# Mutating a minibinder against dynein light chain

The target is dynein light chain from Spirotrichea.

Target sequence: MSSSDEEVKEIPLPKNRIRFSDMPKHFQDKAIRLIESASQKHKLDKDLATDIKLTLDKDPILADECGGWHVIVGKSFASAITYQTKAVLFFDLLEGTNKTFLIFKTQ

Starting binder sequence: SSETISIALDYRAIVLDFQNAESGDGKAPSGISMDFDDFAELAKKAKSLSKDELKKAAEKIGNKVAKENGATVTVTVED

Modelled complex:
Amino acid sequence: MSSSDEEVKEIPLPKNRIRFSDMPKHFQDKAIRLIESASQKHKLDKDLATDIKLTLDKDPILADECGGWHVIVGKSFASAITYQTKAVLFFDLLEGTNKTFLIFKTQ
Amino acid sequence: SSETISIALDYRAIVLDFQNAESGDGKAPSGISMDFDDFAELAKKAKSLSKDELKKAAEKIGNKVAKENGATVTVTVED
Repeated sequence: MSSSDEEVKEIPLPKNRIRFSDMPKHFQDKAIRLIESASQKHKLDKDLATDIKLTLDKDPILADECGGWHVIVGKSFASAITYQTKAVLFFDLLEGTNKTFLIFKTQ
Repeated sequence: SSETISIALDYRAIVLDFQNAESGDGKAPSGISMDFDDFAELAKKAKSLSKDELKKAAEKIGNKVAKENGATVTVTVED
């Protein structure tokens, strides 16, 4: 029902632009921080996408149940969200190379 | 001169490399618009498909998206 915002740490959130999210703010922010960290380690988007998936699937908060995360990375792409999924986050990271990310779980 | 979308599904990487005609016209690749159902469809199929089957499914979706965006696409699946 309600969530606890008091557990948000003092760590600054990377600059971002949410295009669509059905995740609670806490989960959304954690994913963005993990994605920014991974973005510093990889030159190729395919390797970045793989690292993000593995990182999200290991996270005790984000990897809580059925189905693993799926990750889409591109320089600039748009998507219409018409399909019901368990969780989705679609955003631009506005630091570094300004990539667009779509992460989601299937049912 | 191309837009690449990289997808990580079950330790597989699918790369969609969209290419438009080189020009400064209004259809230059400032981004590729895709229906989210296309991404979700690929994700659902990835676990059960062989590499060849996944490439064919990704090509079908990639060609649909490319046509809608006035582009062509090259699809690579990396296991």

All structures here are computer models, and every verdict on binding is a prediction drawn from them, not a measurement.

## The binder's first helix and first strand

What happens when the starting binder receives A43M in its first helix?

Result: The mutant is predicted to bind much more weakly. Binder A43 rests against target H70 and F104, whereas methionine yields no reliable model of the complex. The space beside these rings probably fits a methyl group but not a long side chain. The starting design remains the baseline.

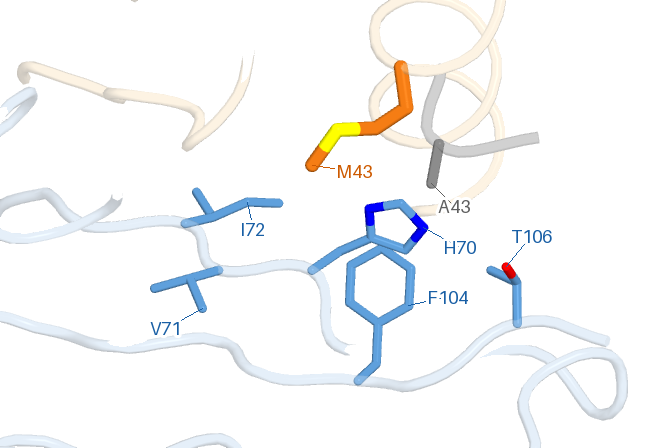
A43M is shown with the old side chain in gray, the new one in orange, and target H70, V71, I72, F104 and T106 in blue. Throughout, dashed lines are the polar contacts of just the one model drawn; the discussion ignores those that don't recur across predictions.

How does A8T, in the binder's first strand, affect binding?

Result: Predicted binding is far weaker, and alanine stays. Binder A8 pairs its backbone with target V71 while touching target A49 and K53. The mutant cannot be placed on the target with confidence. Threonine's branched, polar side chain may be awkward against the target helix.

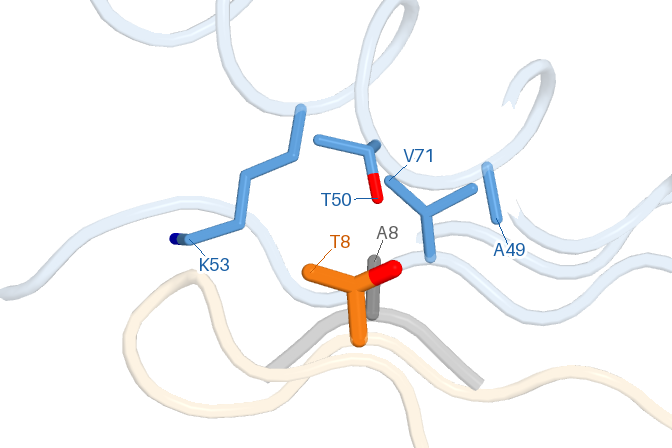
A8T is shown with target A49, T50, K53 and V71.

## The loop before the first helix

What does M34L do in this binder loop?

Result: It is predicted to boost binding, and the mutant becomes the baseline. Binder M34 makes backbone hydrogen bonds with target A78, S79 and A80. Leucine gives up the A80 bond but adds packing against target F77, and binder D37 gains a hydrogen bond to the backbone of target T82. The less flexible leucine plausibly settles better against the aromatic ring.

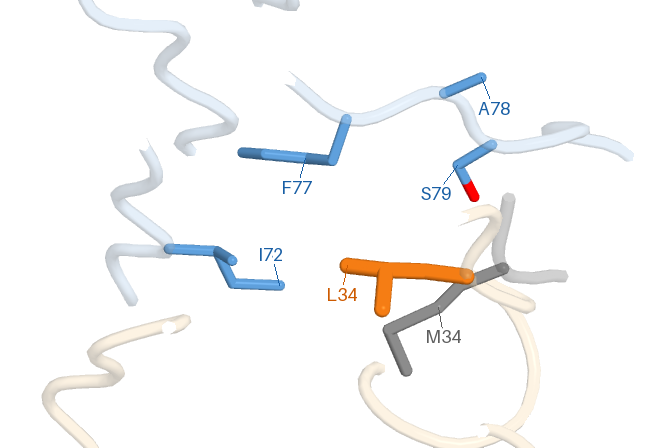
M34L is shown with target I72, F77, A78 and S79.

What if the same binder position takes an aromatic side chain, through L34Y?

Result: The mutation is computed to be highly unfavorable, so leucine is retained. Binder L34 lies against target F77 and bonds to target A78 and S79, but tyrosine gives no trustworthy bound arrangement. Its bulk, its hydroxyl group or both may be hard to accommodate.

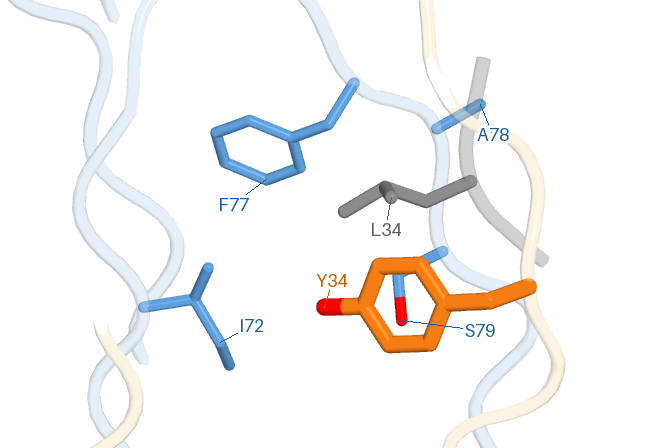
L34Y is shown beside target I72, F77, A78 and S79.

How does the binder fare with L34F, the ring without the hydroxyl?

Result: Predicted binding is again much weaker than the baseline's. Binder F34 keeps leucine's contacts, adds packing with target I72 and S79, and restores the bond to target A80. Despite further gains elsewhere, binder F36 loses target Y83 and T85, and binder L9 loses target H70. The ring may make room for itself by shifting other parts of the interface. L34 stays.

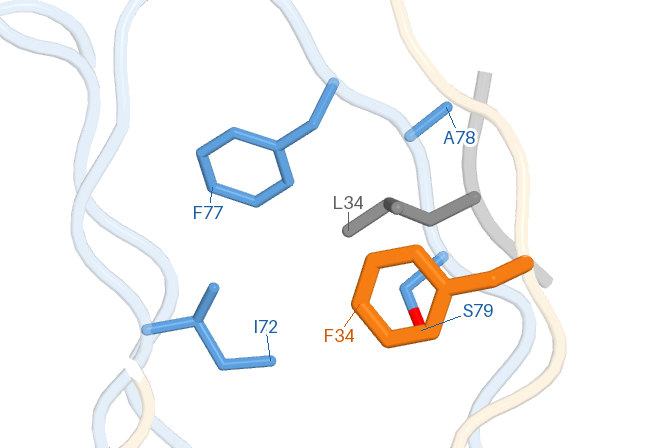
L34F is shown beside target I72, F77, A78 and S79.

## Around target H70 and K53

What follows from A43T in the binder's first helix?

Result: It is predicted to diminish binding sharply and is dropped. Threonine touches target H70 and F104 as alanine does, but binder Y11 loses target K53 and L54, and binder L34 loses its bond to target S79. Together with A43M, this suggests that extra bulk here disturbs how the binder sits.

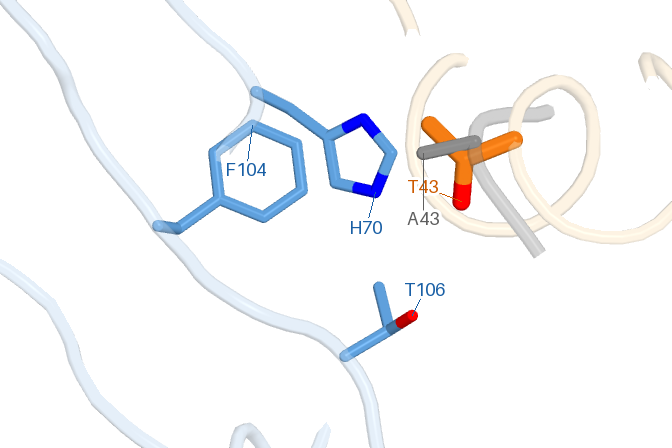
A43T is shown with target H70, F104 and T106.

What is the joint effect of L9F in the binder's first strand and E41D in its first helix?

Result: The mutant is predicted to bind far more weakly, and neither mutation is kept. Binder F9 still meets target H70, but the shorter D41 loses glutamate's contact with target Y83. Hydrogen bonds from binder L34 to target S79 and from binder D37 to the target T82 backbone also disappear. Either mutation could be responsible.

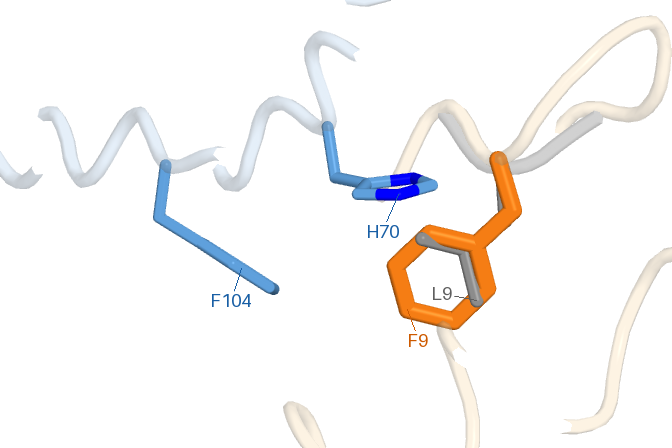
L9F is shown with target H70 and F104.

What happens when A8G removes a methyl group from the binder's first strand?

Result: Predicted binding is much weaker, so A8 remains. Glycine preserves the backbone pairing with target V71 but loses the packing against target A49 and K53. Binder Y11 also loses target K53, and binder D37 its bond to the target T82 backbone. Alanine probably both fills a small space and steadies the strand.

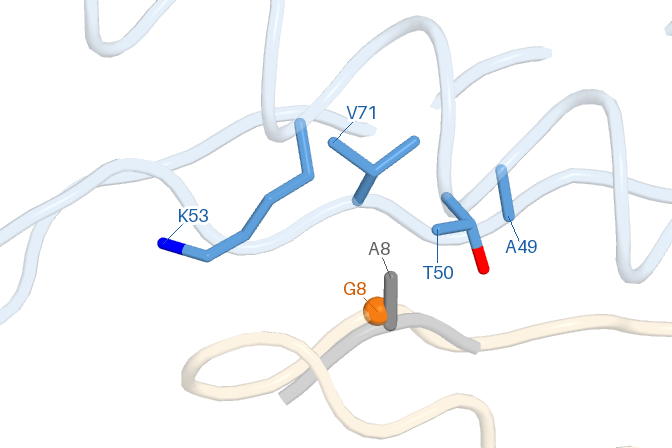
A8G is shown with target A49, T50, K53 and V71.

How do I5L, in the binder's first strand, and D10L, in the following loop, act together?

Result: The pair is computed to be strongly unfavorable and is discarded. In the baseline, binder I5 leans on target F77, while binder D10 only grazes target K53 and H70. The mutant has no dependable bound model. Losing isoleucine's preference for strands, or aspartate's suitability for turns, could matter, but the two effects cannot be separated.

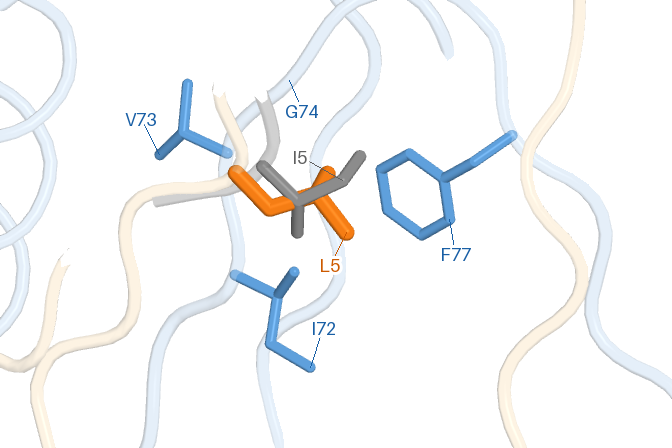
I5L is shown with target I72, V73, G74 and F77.

## The flanks of the interface and the supporting helix

What comes of combining A13V, in the binder's second strand, with K44E, in its first helix?

Result: The mutant is predicted to bind more tightly, and both mutations join the baseline. Binder A13 hardly reaches target K46 and T50, whereas valine packs against K46, plausibly along its hydrocarbon stem. Binder E44, like lysine, hydrogen-bonds to target Y83 and touches target Y83 and T106. The added packing, the charge reversal or both may supply the gain.

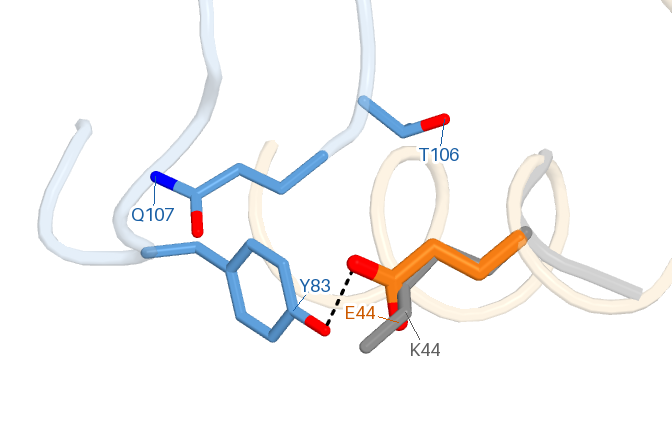
K44E is shown with target Y83, T106 and Q107.

What does V65I do in the binder's second helix?

Result: Predicted binding is essentially unchanged, and the baseline keeps valine. Neither side chain makes a lasting contact with the target, so this conservative swap apparently leaves the interface alone.

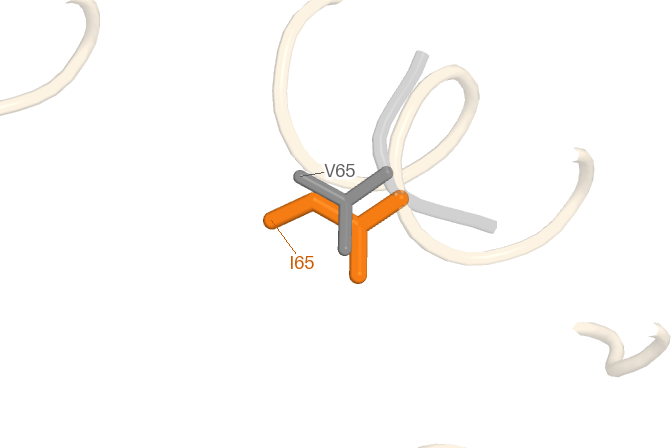
V65I is shown with no target residue close enough to be drawn.

How does the binder respond to E3V in its first strand together with L34F in the loop?

Result: The combination is predicted to diminish binding and is not kept. Binder E3 merely brushes target K75, while V3 rests on target S76. Binder F34 extends its packing beyond target F77 to I72, S79 and L102. Meanwhile binder F39 loses target I72, and binder D37 loses its packing on target T82 and its bond to that backbone. The ring again seems to displace other contacts, though the share due to E3V is unknown.

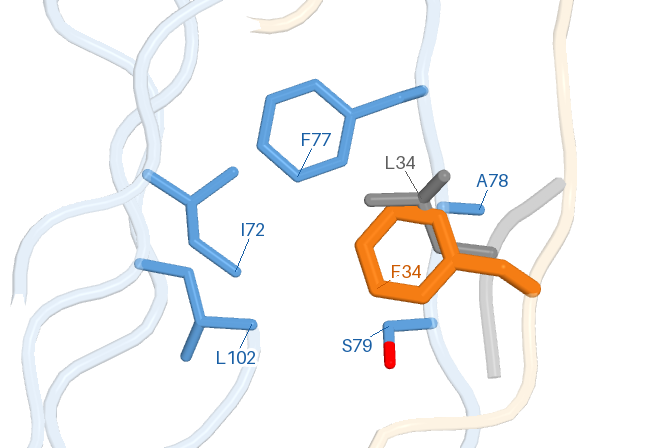
L34F is shown with target I72, F77, A78, S79 and L102.

## The paired strand and the patch around target F104

What is the effect of S6A in the binder's first strand?

Result: Predicted binding stays about the same, and serine is retained. Alanine keeps the packing with target D45 and K46 and the backbone pairing with target V73. Serine's hydrogen bond to the target K46 backbone is lost, as is the contact between binder I5 and target F77. The hydroxyl therefore appears dispensable.

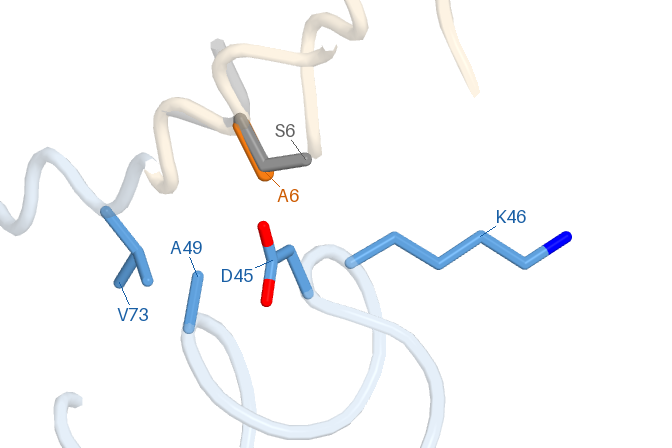
S6A is shown with target D45, K46, A49 and V73.

What if S6N in that strand accompanies F36E in the binder's first helix?

Result: The mutant is predicted to bind much more weakly and is set aside. Binder S6 normally sits by target D45, K46 and V73, and binder F36 nestles among target I81, Y83, T85, L102 and F104. No convincing complex emerges for the mutant. Burying a charge in this largely hydrophobic patch is a likely cost, although asparagine may contribute too.

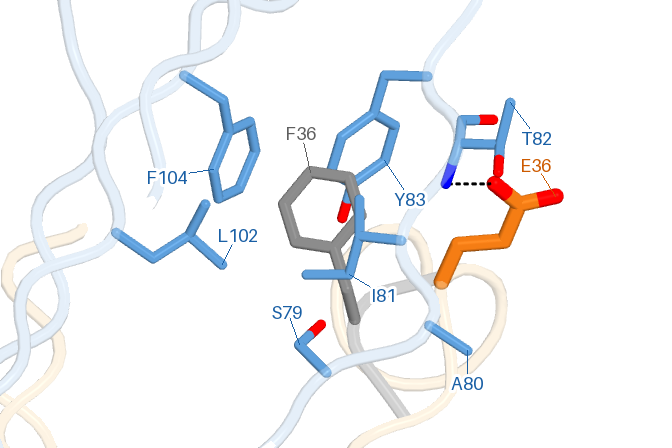
F36E is shown with nearby target residues, including I81, Y83, L102 and F104.

How does F36I fare alongside E78D in the binder's third strand?

Result: Predicted binding is weaker, so the baseline holds. Binder I36 keeps most of phenylalanine's partners but loses target Y83, while binder D78 preserves the salt bridge with target K46. Binder L34 rearranges its contacts, and binder D37 loses its bonds to the backbones of target T82 and Y83. Isoleucine may fill the patch less well, but its effect is not isolated.

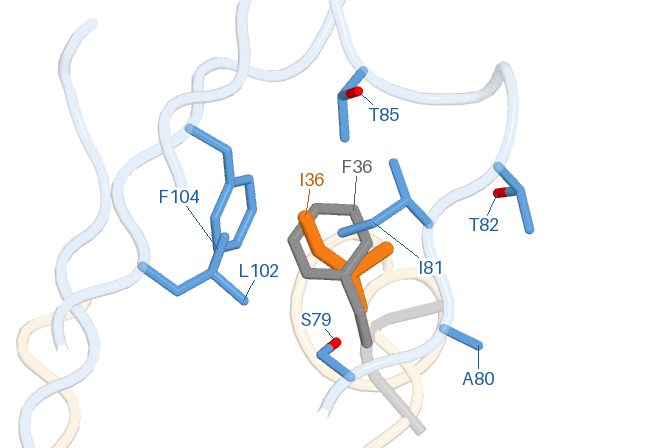
F36I is shown with nearby target residues, including I81, T85, L102 and F104.

What do the neighboring mutations I7F and A8V do in the binder's first strand?

Result: They are computed to be very unfavorable, and both are dropped. Binder F7 keeps target I72 and adds target F104, while binder V8 retains alanine's contacts with target A49, K53 and V71. These contacts do not explain the decline, though crowding is possible.

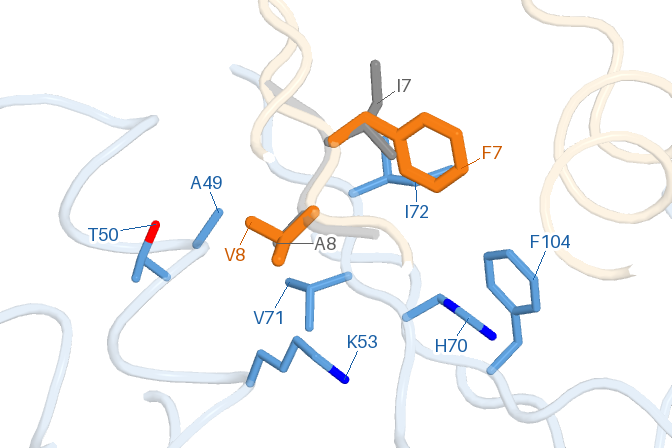
I7F and A8V are shown with target residues including A49, K53, V71, I72 and F104.

What about A8I in the same strand, paired with G31S in a binder loop?

Result: This mutant is predicted to bind more weakly and is not adopted. Binder I8 adds packing with target T50 and V71, and binder D10 gains a backbone hydrogen bond to target H70, but binder V13 loses target K46. Binder S31, like glycine, only skims the target loop around S76. Isoleucine may shift the strands, or serine may restrict the loop.

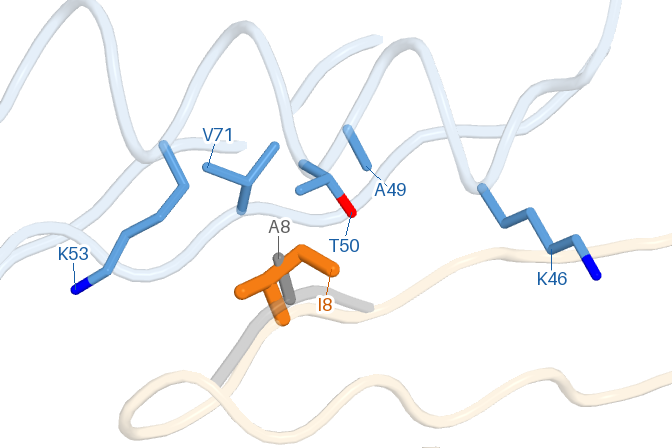
A8I is shown with target K46, A49, T50, K53 and V71.

## The rim near target K53 and Y83

What does Y11D do in the loop after the binder's first strand?

Result: Predicted binding is stronger, and D11 enters the baseline. By this stage binder Y11 makes only glancing contact with target K53, and aspartate has no persistent target partner. Direct contacts do not account for the gain. Aspartate might suit the turn or complement nearby target lysines from a distance.

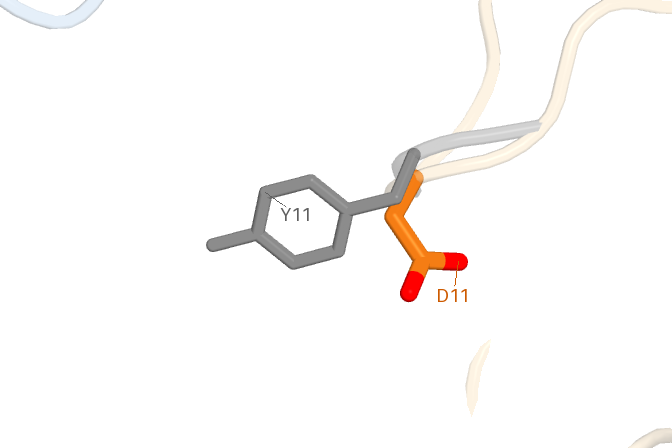
Y11D is shown with no target residue near enough to be drawn.

How does E41M in the binder's first helix affect binding?

Result: It is computed to be roughly neutral, so glutamate stays. Both side chains lie against target Y83, which suggests that reach matters more than charge at this position.

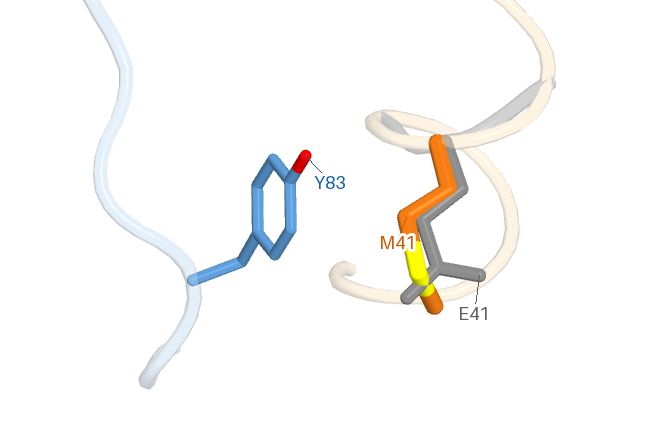
E41M is shown with target Y83.

## The whole interface

The best design carries Y11D, A13V, M34L and K44E, and it is predicted to bind far more tightly than the starting binder.

Final binder sequence: SSETISIALDDRVIVLDFQNAESGDGKAPSGISLDFDDFAELAEKAKSLSKDELKKAAEKIGNKVAKENGATVTVTVED

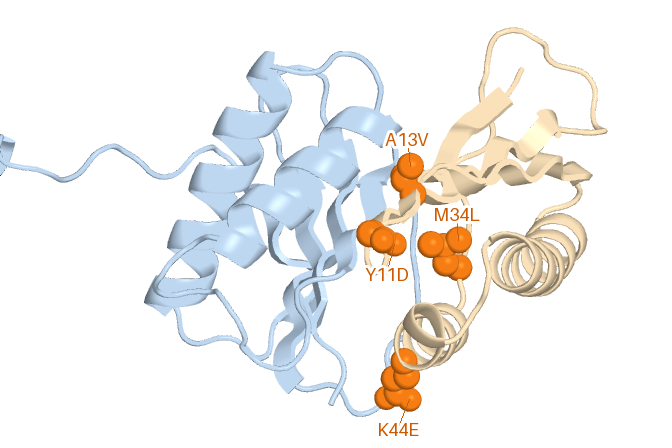
The final complex is shown with the target in pale blue, the binder in pale orange, and side chains that differ from the start as orange spheres.

The predictions favor a binder that engages the target's backbone along two stretches. Binder S6 and A8 pair with target V73 and V71, while binder I32, L34 and F36 bond along the target loop from S76 to S79. Between these stretches, hydrophobic binder residues I5, I7, L9 and F39 cover target F77, I72 and H70.

Alanine is favored at binder positions 8 and 43, and leucine at 34. The models also support an aromatic F36 in the patch around target I81, L102 and F104, although it is only ever replaced alongside another mutation. Next to it, binder D37 supplies hydrogen bonds to target T82 and Y83. At the edges, the favored binder has V13 together with E44, aspartate at 11, a long side chain at 41, and an acid at 78 facing target K46.

The predictions argue against larger side chains at binder positions 8 and 43, glycine at 8, aromatic rings at 34, and probably a charge at 36. Added bulk often brings new local contacts while predicted binding weakens, so this target appears to prefer side chains that fit without disturbing the rest of the interface.